# Side-chain changes in a nanobody designed against an Acinetobacter Imm33 protein

The target was an Imm33 domain-containing immunity protein from Acinetobacter, or possibly one domain of it. The modelled site combined hydrophobic and aromatic residues on strands and helices with an acidic loop and both ends of the chain.

Target sequence: MKSYQLSPTQIQTLVPHMGSCIASGMITVQGLKVAYMYREEAQSSDESGWVFLSGEEGDDYIEDPENLGFYEVNVIANYDADIIAYLNAPAGSHFARNEQGVFERIDFEAMDLE

Starting nanobody (VHH, 125 residues): EVQLVESGGGLVQPGGSLRLSCAASGFTFEDYTMSWVRQAPGKGLEWIGRIFEIDGTSYNPSLKSLVTISRDNSKNTLYLQMNSLRAEDTATYYCARDAIRPVRRGIFDREYDYWGQGTTVTVSS

Backbone model:
Amino acid sequence: MKSYQLSPTQIQTLVPHMGSCIASGMITVQGLKVAYMYREEAQSSDESGWVFLSGEEGDDYIEDPENLGFYEVNVIANYDADIIAYLNAPAGSHFARNEQGVFERIDFEAMDLE
Amino acid sequence: EVQLVESGGGLVQPGGSLRLSCAASGFTFEDYTMSWVRQAPGKGLEWIGRIFEIDGTSYNPSLKSLVTISRDNSKNTLYLQMNSLRAEDTATYYCARDAIRPVRRGIFDREYDYWGQGTTVTVSS
Repeated sequence: MKSYQLSPTQIQTLVPHMGSCIASGMITVQGLKVAYMYREEAQSSDESGWVFLSGEEGDDYIEDPENLGFYEVNVIANYDADIIAYLNAPAGSHFARNEQGVFERIDFEAMDLE
Repeated sequence: EVQLVESGGGLVQPGGSLRLSCAASGFTFEDYTMSWVRQAPGKGLEWIGRIFEIDGTSYNPSLKSLVTISRDNSKNTLYLQMNSLRAEDTATYYCARDAIRPVRRGIFDREYDYWGQGTTVTVSS
């Protein structure tokens, strides 16, 4: 049983409904901030296309589906509000948090995904 | 060992209401996003909606005014409330567990990895 950092009663509406996203349990269970976020093309109207990762995920972690979850984007915004300013970026956008804690645009090859 | 068992189907009059249940076992229910899907006779599958882990629901826009999805994690049970039922809502209703499938490095697909056997709703006078 996952011990989520935020309970349902703690979730506030910070962004309008924009669909589902995929996020790492390192964010929702371990409480790490988003270090990597990227938007894929949505394949249905209920998907935002967003994926959120902490940057600490190794290959074995990311390949285990139980370590990832489906969330409404608003839920992840409650875990890390810094993502909000970027949520309208088009599909294909990739961002990484720099040493100053600020998101900057990167290309796909610059993401060290395993 | 994962099992999803729908119940609550039956015959209902037009304009009536019905609540379906899906009993889940063999996994930690509260850790998963869950969906309801239906199939009318002779038709393809139609996604009804989903309830996310932690918070939130999403619905097929064509059905949004007619349905409400809820869950009771203490009972490992997913619910579908349907109102103002019409003959076209006659279908077999399934619950399904949403899953993420890695396709390649950093790329993921959505799928349903477990399904129930379905419960049949017939809307007829």

All structures and binding outcomes were computed predictions, with nothing measured in the laboratory. Numbering is sequential along each chain and follows no antibody scheme. Each variant was built on and compared with the working design, the best found up to that point.

## R to P at position 110

This CDR3 change decreased the predicted affinity. The arginine had formed a salt bridge with target E47, hydrogen-bonded to target S20 and lain against target F70. Proline kept only the F70 contact, so its short reach, or its constraint on the backbone, may explain the loss.

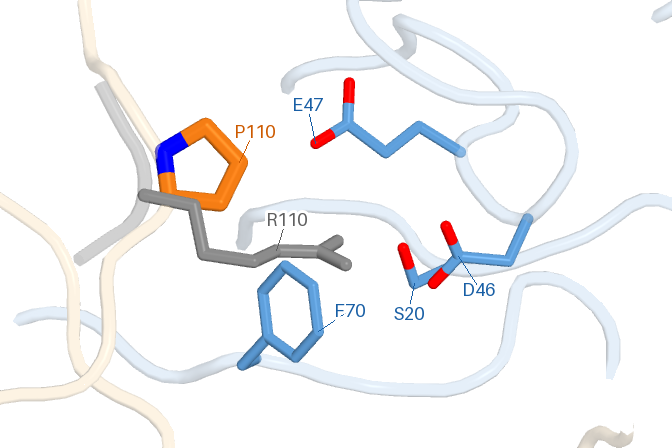
R to P at position 110, with the old side chain in gray, the new in orange, and target S20, D46, E47 and F70 in blue. Dashes in these pictures mark polar contacts in a single prediction; the description keeps to bonds found in a majority of the models.

## E to D at position 53 and S to R at position 58

This CDR2 variant was predicted to be about as good a binder as the working design and was not kept. The shorter D53 still hydrogen-bonded to target Y4 but no longer reached target K2 or Y71. R58 replaced a marginally engaged serine and formed a salt bridge with target E72, possibly offsetting those losses.

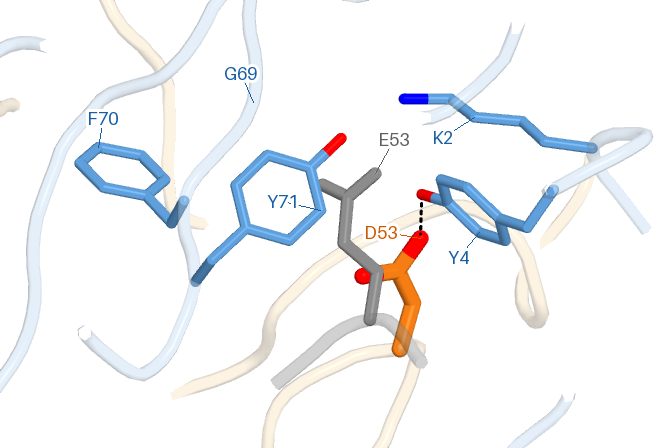
E to D at position 53, with target K2, Y4, F70 and Y71.

## E to K at position 30 and R to Q at position 50

The model expected binding to hold, and the working design stood. K30 retained the contact with target M1 and added a hydrogen bond to the backbone of target K2. Neutral Q50 gave up the salt bridge to target D46, suggesting that this bridge was either minor or compensated.

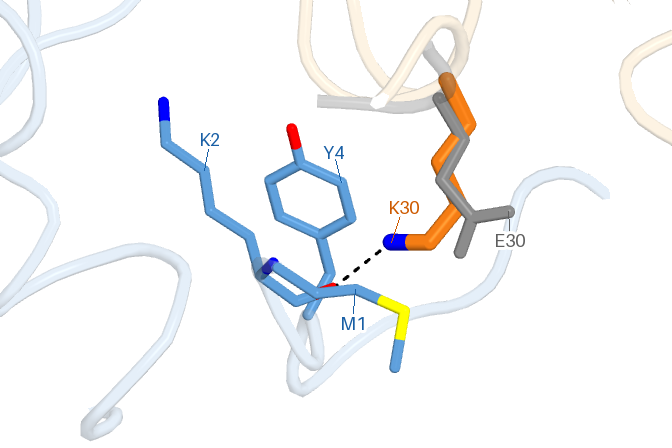
E to K at position 30, with target M1, K2 and Y4.

## E to D at position 30 and I to W at position 54

Predicted binding went down. Binder I54 had nestled among target Y4, I11, T28, Y71, V75 and Y79, whereas tryptophan met only target Y4 and P8. D30 scarcely reached target M1, and binder E53 lost its salt bridge to target K2. Tryptophan was plausibly too bulky for this largely hydrophobic pocket, although neither change was tested alone.

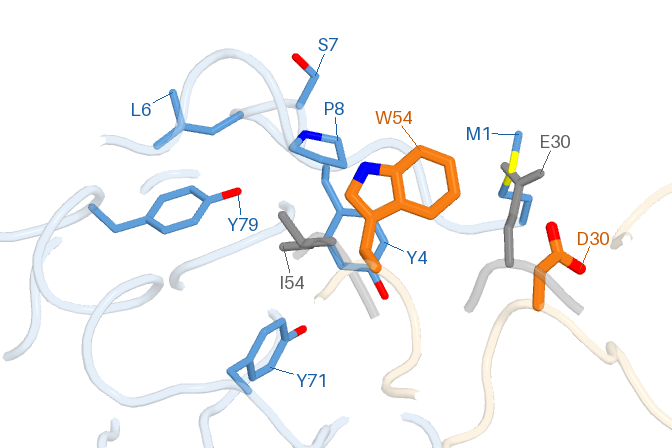
I to W at position 54 and E to D at position 30, with target M1, Y4, P8, Y71 and Y79.

## R to Y at position 110

This mutant was expected to bind much as the working design did, so arginine stayed. Tyrosine lost the salt bridge and hydrogen bond but rested against target I22, E47 and F70. Set beside the proline result, this suggested that covering the surface mattered more than carrying a charge.

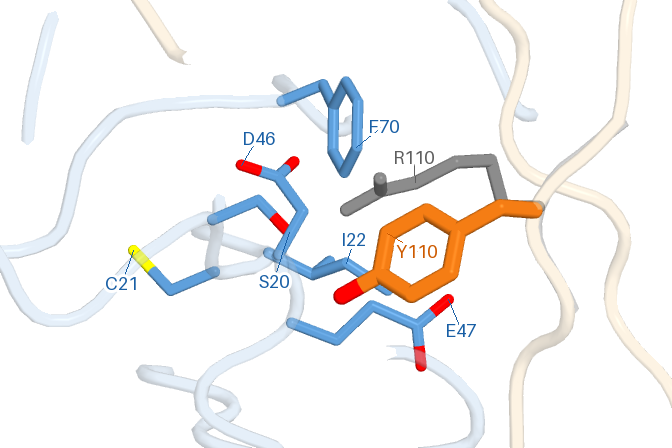
R to Y at position 110, with target S20, I22, E47 and F70.

## D to F at position 31

By the model's estimate, this CDR1 change left binding about as tight, and it was not adopted. Phenylalanine gained contact with target Y4 and stayed against target K2, but lost the hydrogen bond to that residue's backbone and the contact with target M1. The exchange appeared roughly even.

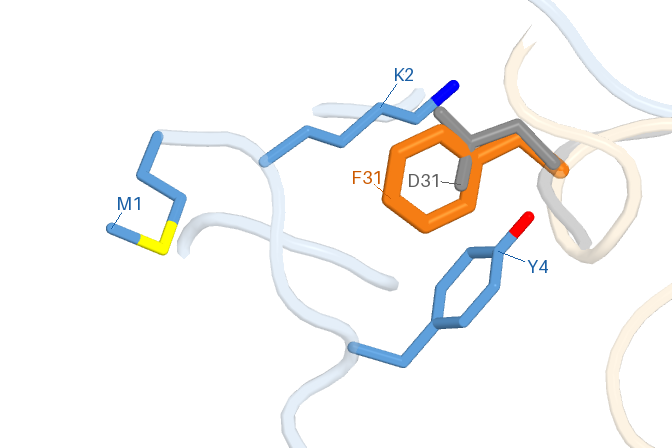
D to F at position 31, with target M1, K2 and Y4.

## T to V at position 33

This CDR1 change lowered the computed affinity. Valine resembles threonine in shape and still touched target F70, but it had no hydroxyl to bond with that residue's backbone. Binder E53 also lost its hold on target Y71, so the cost may have extended beyond the missing hydrogen bond.

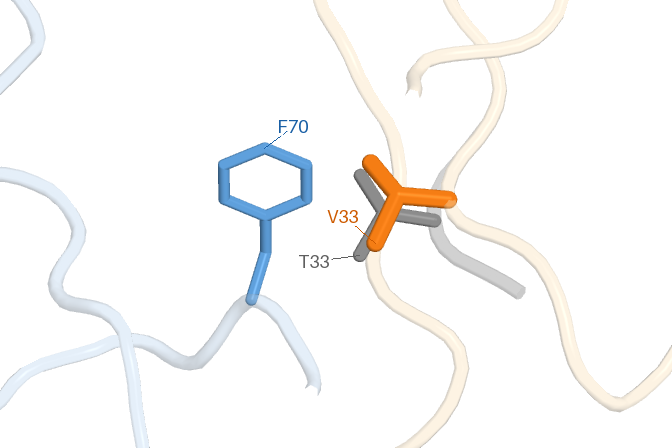
T to V at position 33, with target F70.

## I to M at position 100 and R to V at position 105

This CDR3 variant was predicted to be a far worse binder than the working design. Binder I100 had covered target I22, L68, G69 and F70, while binder R105 had hydrogen-bonded to the backbone of target L113. The variant could not be placed reliably on the target, leaving no new contacts to interpret. Flexible methionine may have fitted the hydrophobic patch poorly, but either change could have been responsible.

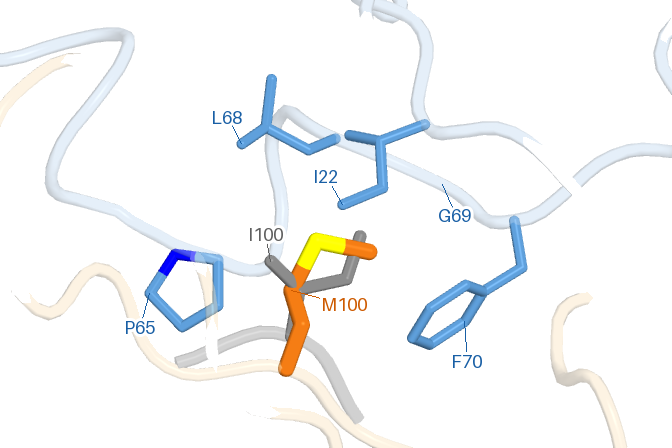
I to M at position 100, with target I22, L68, G69 and F70.

## I to F at position 54 and R to G at position 110

The model expected binding to fall. F54 kept part of the pocket but traded target T28 and Y79 for target S7 and P8. G110, lacking a side chain, lost target S20 and E47 and only grazed target F70. Both changes may have contributed, in line with the earlier aromatic at 54 and short residue at 110.

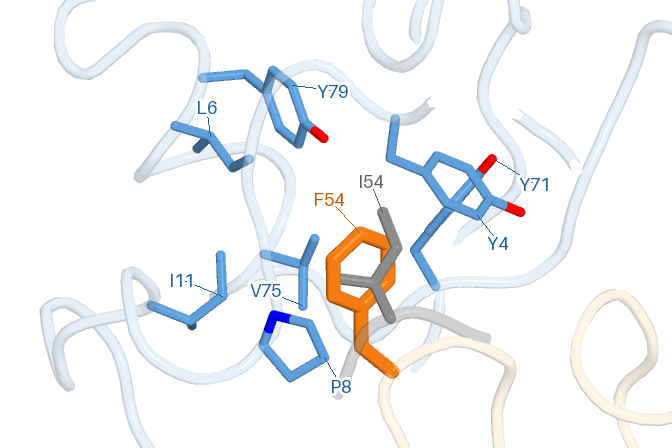
I to F at position 54, with target Y4, P8, I11, Y71, V75 and Y79.

## R to W at position 50 and R to S at position 105

Computed binding went down, so the starting sequence remained the working design. W50 exchanged the salt bridge with target D46 for contact with target S20 and F70, and S105 largely let go of target L113. Binder E53 also lost target Y71. Since Q50 had shed the same bridge without a net penalty, tryptophan's bulk or the shortened residue 105 seemed likelier causes.

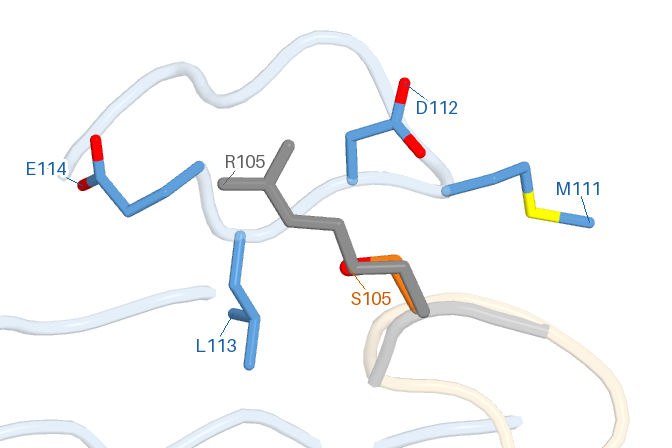
R to S at position 105, with target M111, D112, L113 and E114.

## D to W at position 31 and F to Y at position 52

This mutant was expected to bind more avidly and became the working design. W31 reached target Y4, as phenylalanine had, while preserving the contact with target M1 and the hydrogen bond to the backbone of target K2. In CDR2, Y52 kept the ring contacts with target S20, F70, Y71 and E72, and its hydroxyl bonded to target D46. Each added to existing interactions, which may explain the gain, though their shares were not separated.

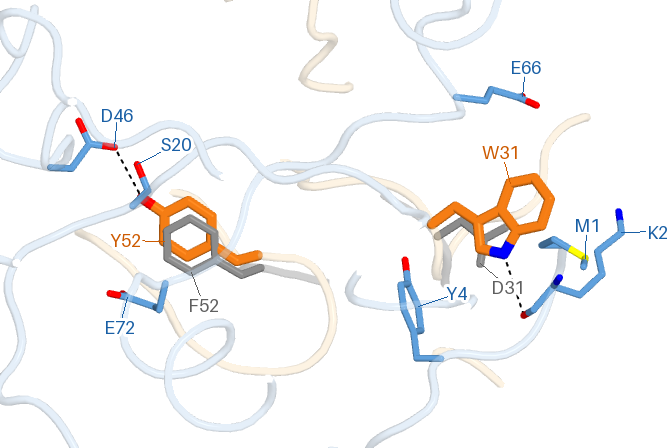
F to Y at position 52 and D to W at position 31, with target M1, K2, Y4, S20, D46 and E72.

## Y to W at position 52 and E to L at position 53

These changes left predicted binding about as tight and were not carried forward. W52 lay against target D46 instead of hydrogen-bonding to it. L53 lost glutamate's side-chain hydrogen bonds but contacted target G69, F70 and Y71 and kept a backbone-to-backbone bond with target F70. Nonpolar contact apparently could stand in for polar contact here.

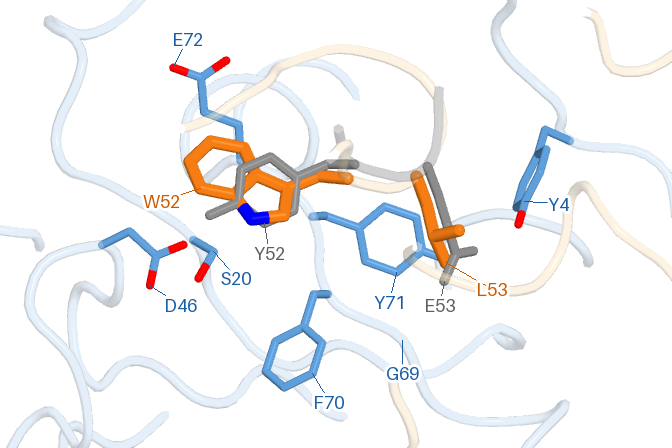
Y to W at position 52 and E to L at position 53, with target Y4, D46, F70 and Y71.

## Y to A at position 32 and T to I at position 57

Together these changes increased the predicted affinity, and both were kept. In CDR1, A32 lost tyrosine's hydrogen bond to target E66, while in CDR2, I57 only brushed target E72, as threonine had. Binder I54 gained contact with target P8, but binder T33 lost its hydrogen bond to target F70. The contacts did not explain the improvement.

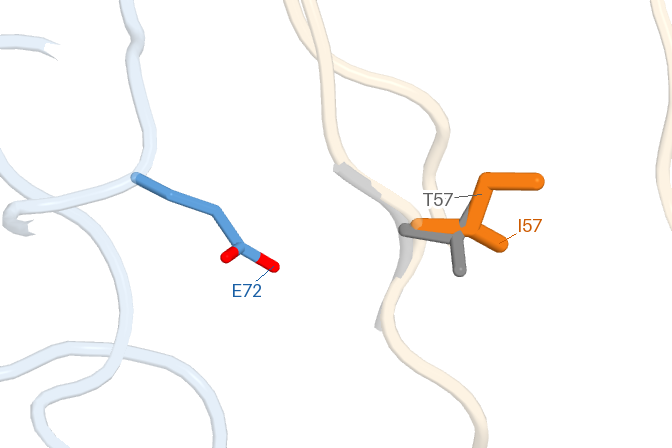
T to I at position 57, with target E72.

## W to Y at position 31 and Y to F at position 52

This variant was modelled as a worse binder than the working design, so W31 and Y52 stayed. The smaller Y31 held on to target K2 and Y4 but lost target M1, and F52 could not hydrogen-bond to target D46. Either loss, or both, could account for the decline.

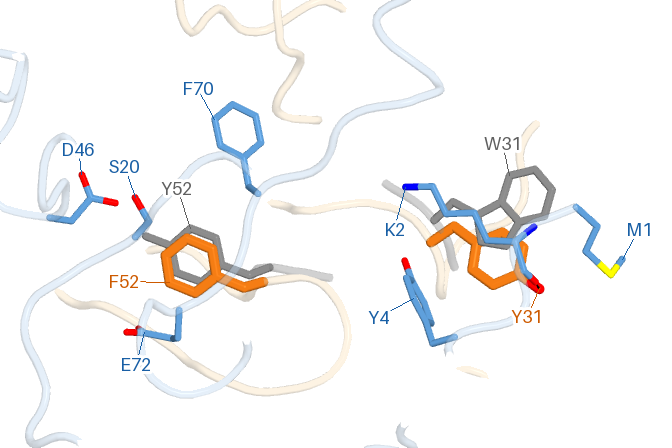
Y to F at position 52 and W to Y at position 31, with target M1, K2, Y4, D46 and F70.

## F to I at position 29

The model expected binding to rise, and I29 entered the working design. Neither residue at this CDR1 position touched the target consistently, so the contacts offered no explanation. An indirect effect on the shape of the loop was one possibility.

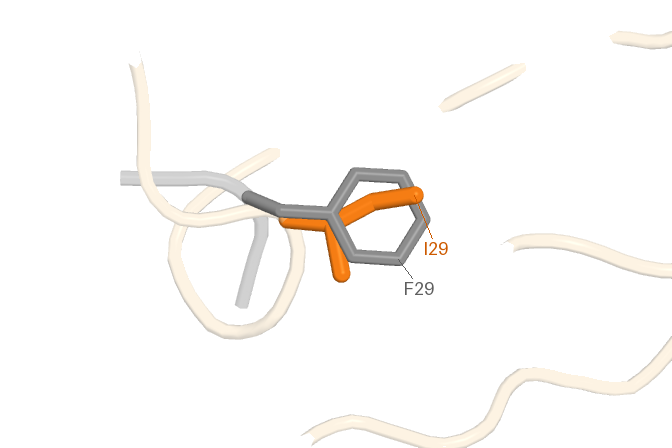
F to I at position 29, with no target residue near enough to be drawn.

## G to A at position 106

Predicted binding stayed put, and glycine was retained in CDR3. Alanine preserved the backbone hydrogen bond to target Y38 and also leaned against that residue, while binder F108 lost contact with target I22. There seemed to be room for a methyl group but no net benefit from it.

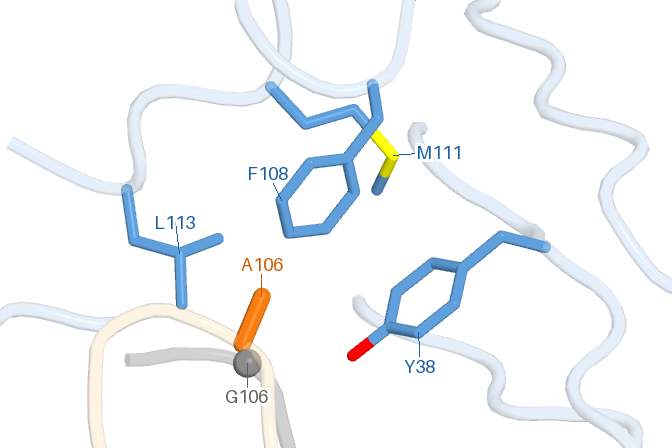
G to A at position 106, with target Y38, M111 and L113.

## The final design

The best design carried five changes: F to I at position 29, D to W at position 31, Y to A at position 32, F to Y at position 52 and T to I at position 57. It was predicted to bind far better than the starting nanobody, and its interface was modelled with confidence.

Final sequence: EVQLVESGGGLVQPGGSLRLSCAASGFTIEWATMSWVRQAPGKGLEWIGRIYEIDGISYNPSLKSLVTISRDNSKNTLYLQMNSLRAEDTATYYCARDAIRPVRRGIFDREYDYWGQGTTVTVSS

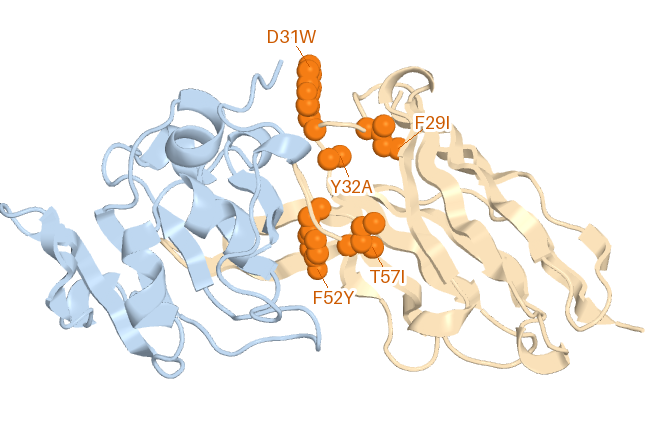
The final complex, with the target in pale blue, the binder in pale orange and the side chains that differ from the start as orange spheres.

## What the predictions favored

The modelled interface centered on target F70 and its neighbors, contacted by binder T33, Y52, E53, D98, I100 and R110. Binder I54 filled the pocket around target Y71, V75 and Y79, while binder I100 and F108 covered target I22 and L68. Binder R50, Y52 and R110 engaged the target's acidic D46 and E47, and binder W31 held the target's N terminus.

The predictions favored aromatics that also donate hydrogen bonds, W31 and Y52 as a pair, along with threonine at 33, a branched aliphatic residue at 54 and a large side chain, arginine or tyrosine, at 110. They also favored I29, and A32 together with I57, for reasons the contacts did not reveal. Individual salt bridges appeared replaceable when other contacts were gained.

They disfavored valine at 33 and proline at 110. On the less direct evidence of paired changes, they also argued against aromatics at 54, glycine at 110, W50 with S105 and, most strongly, M100 with V105.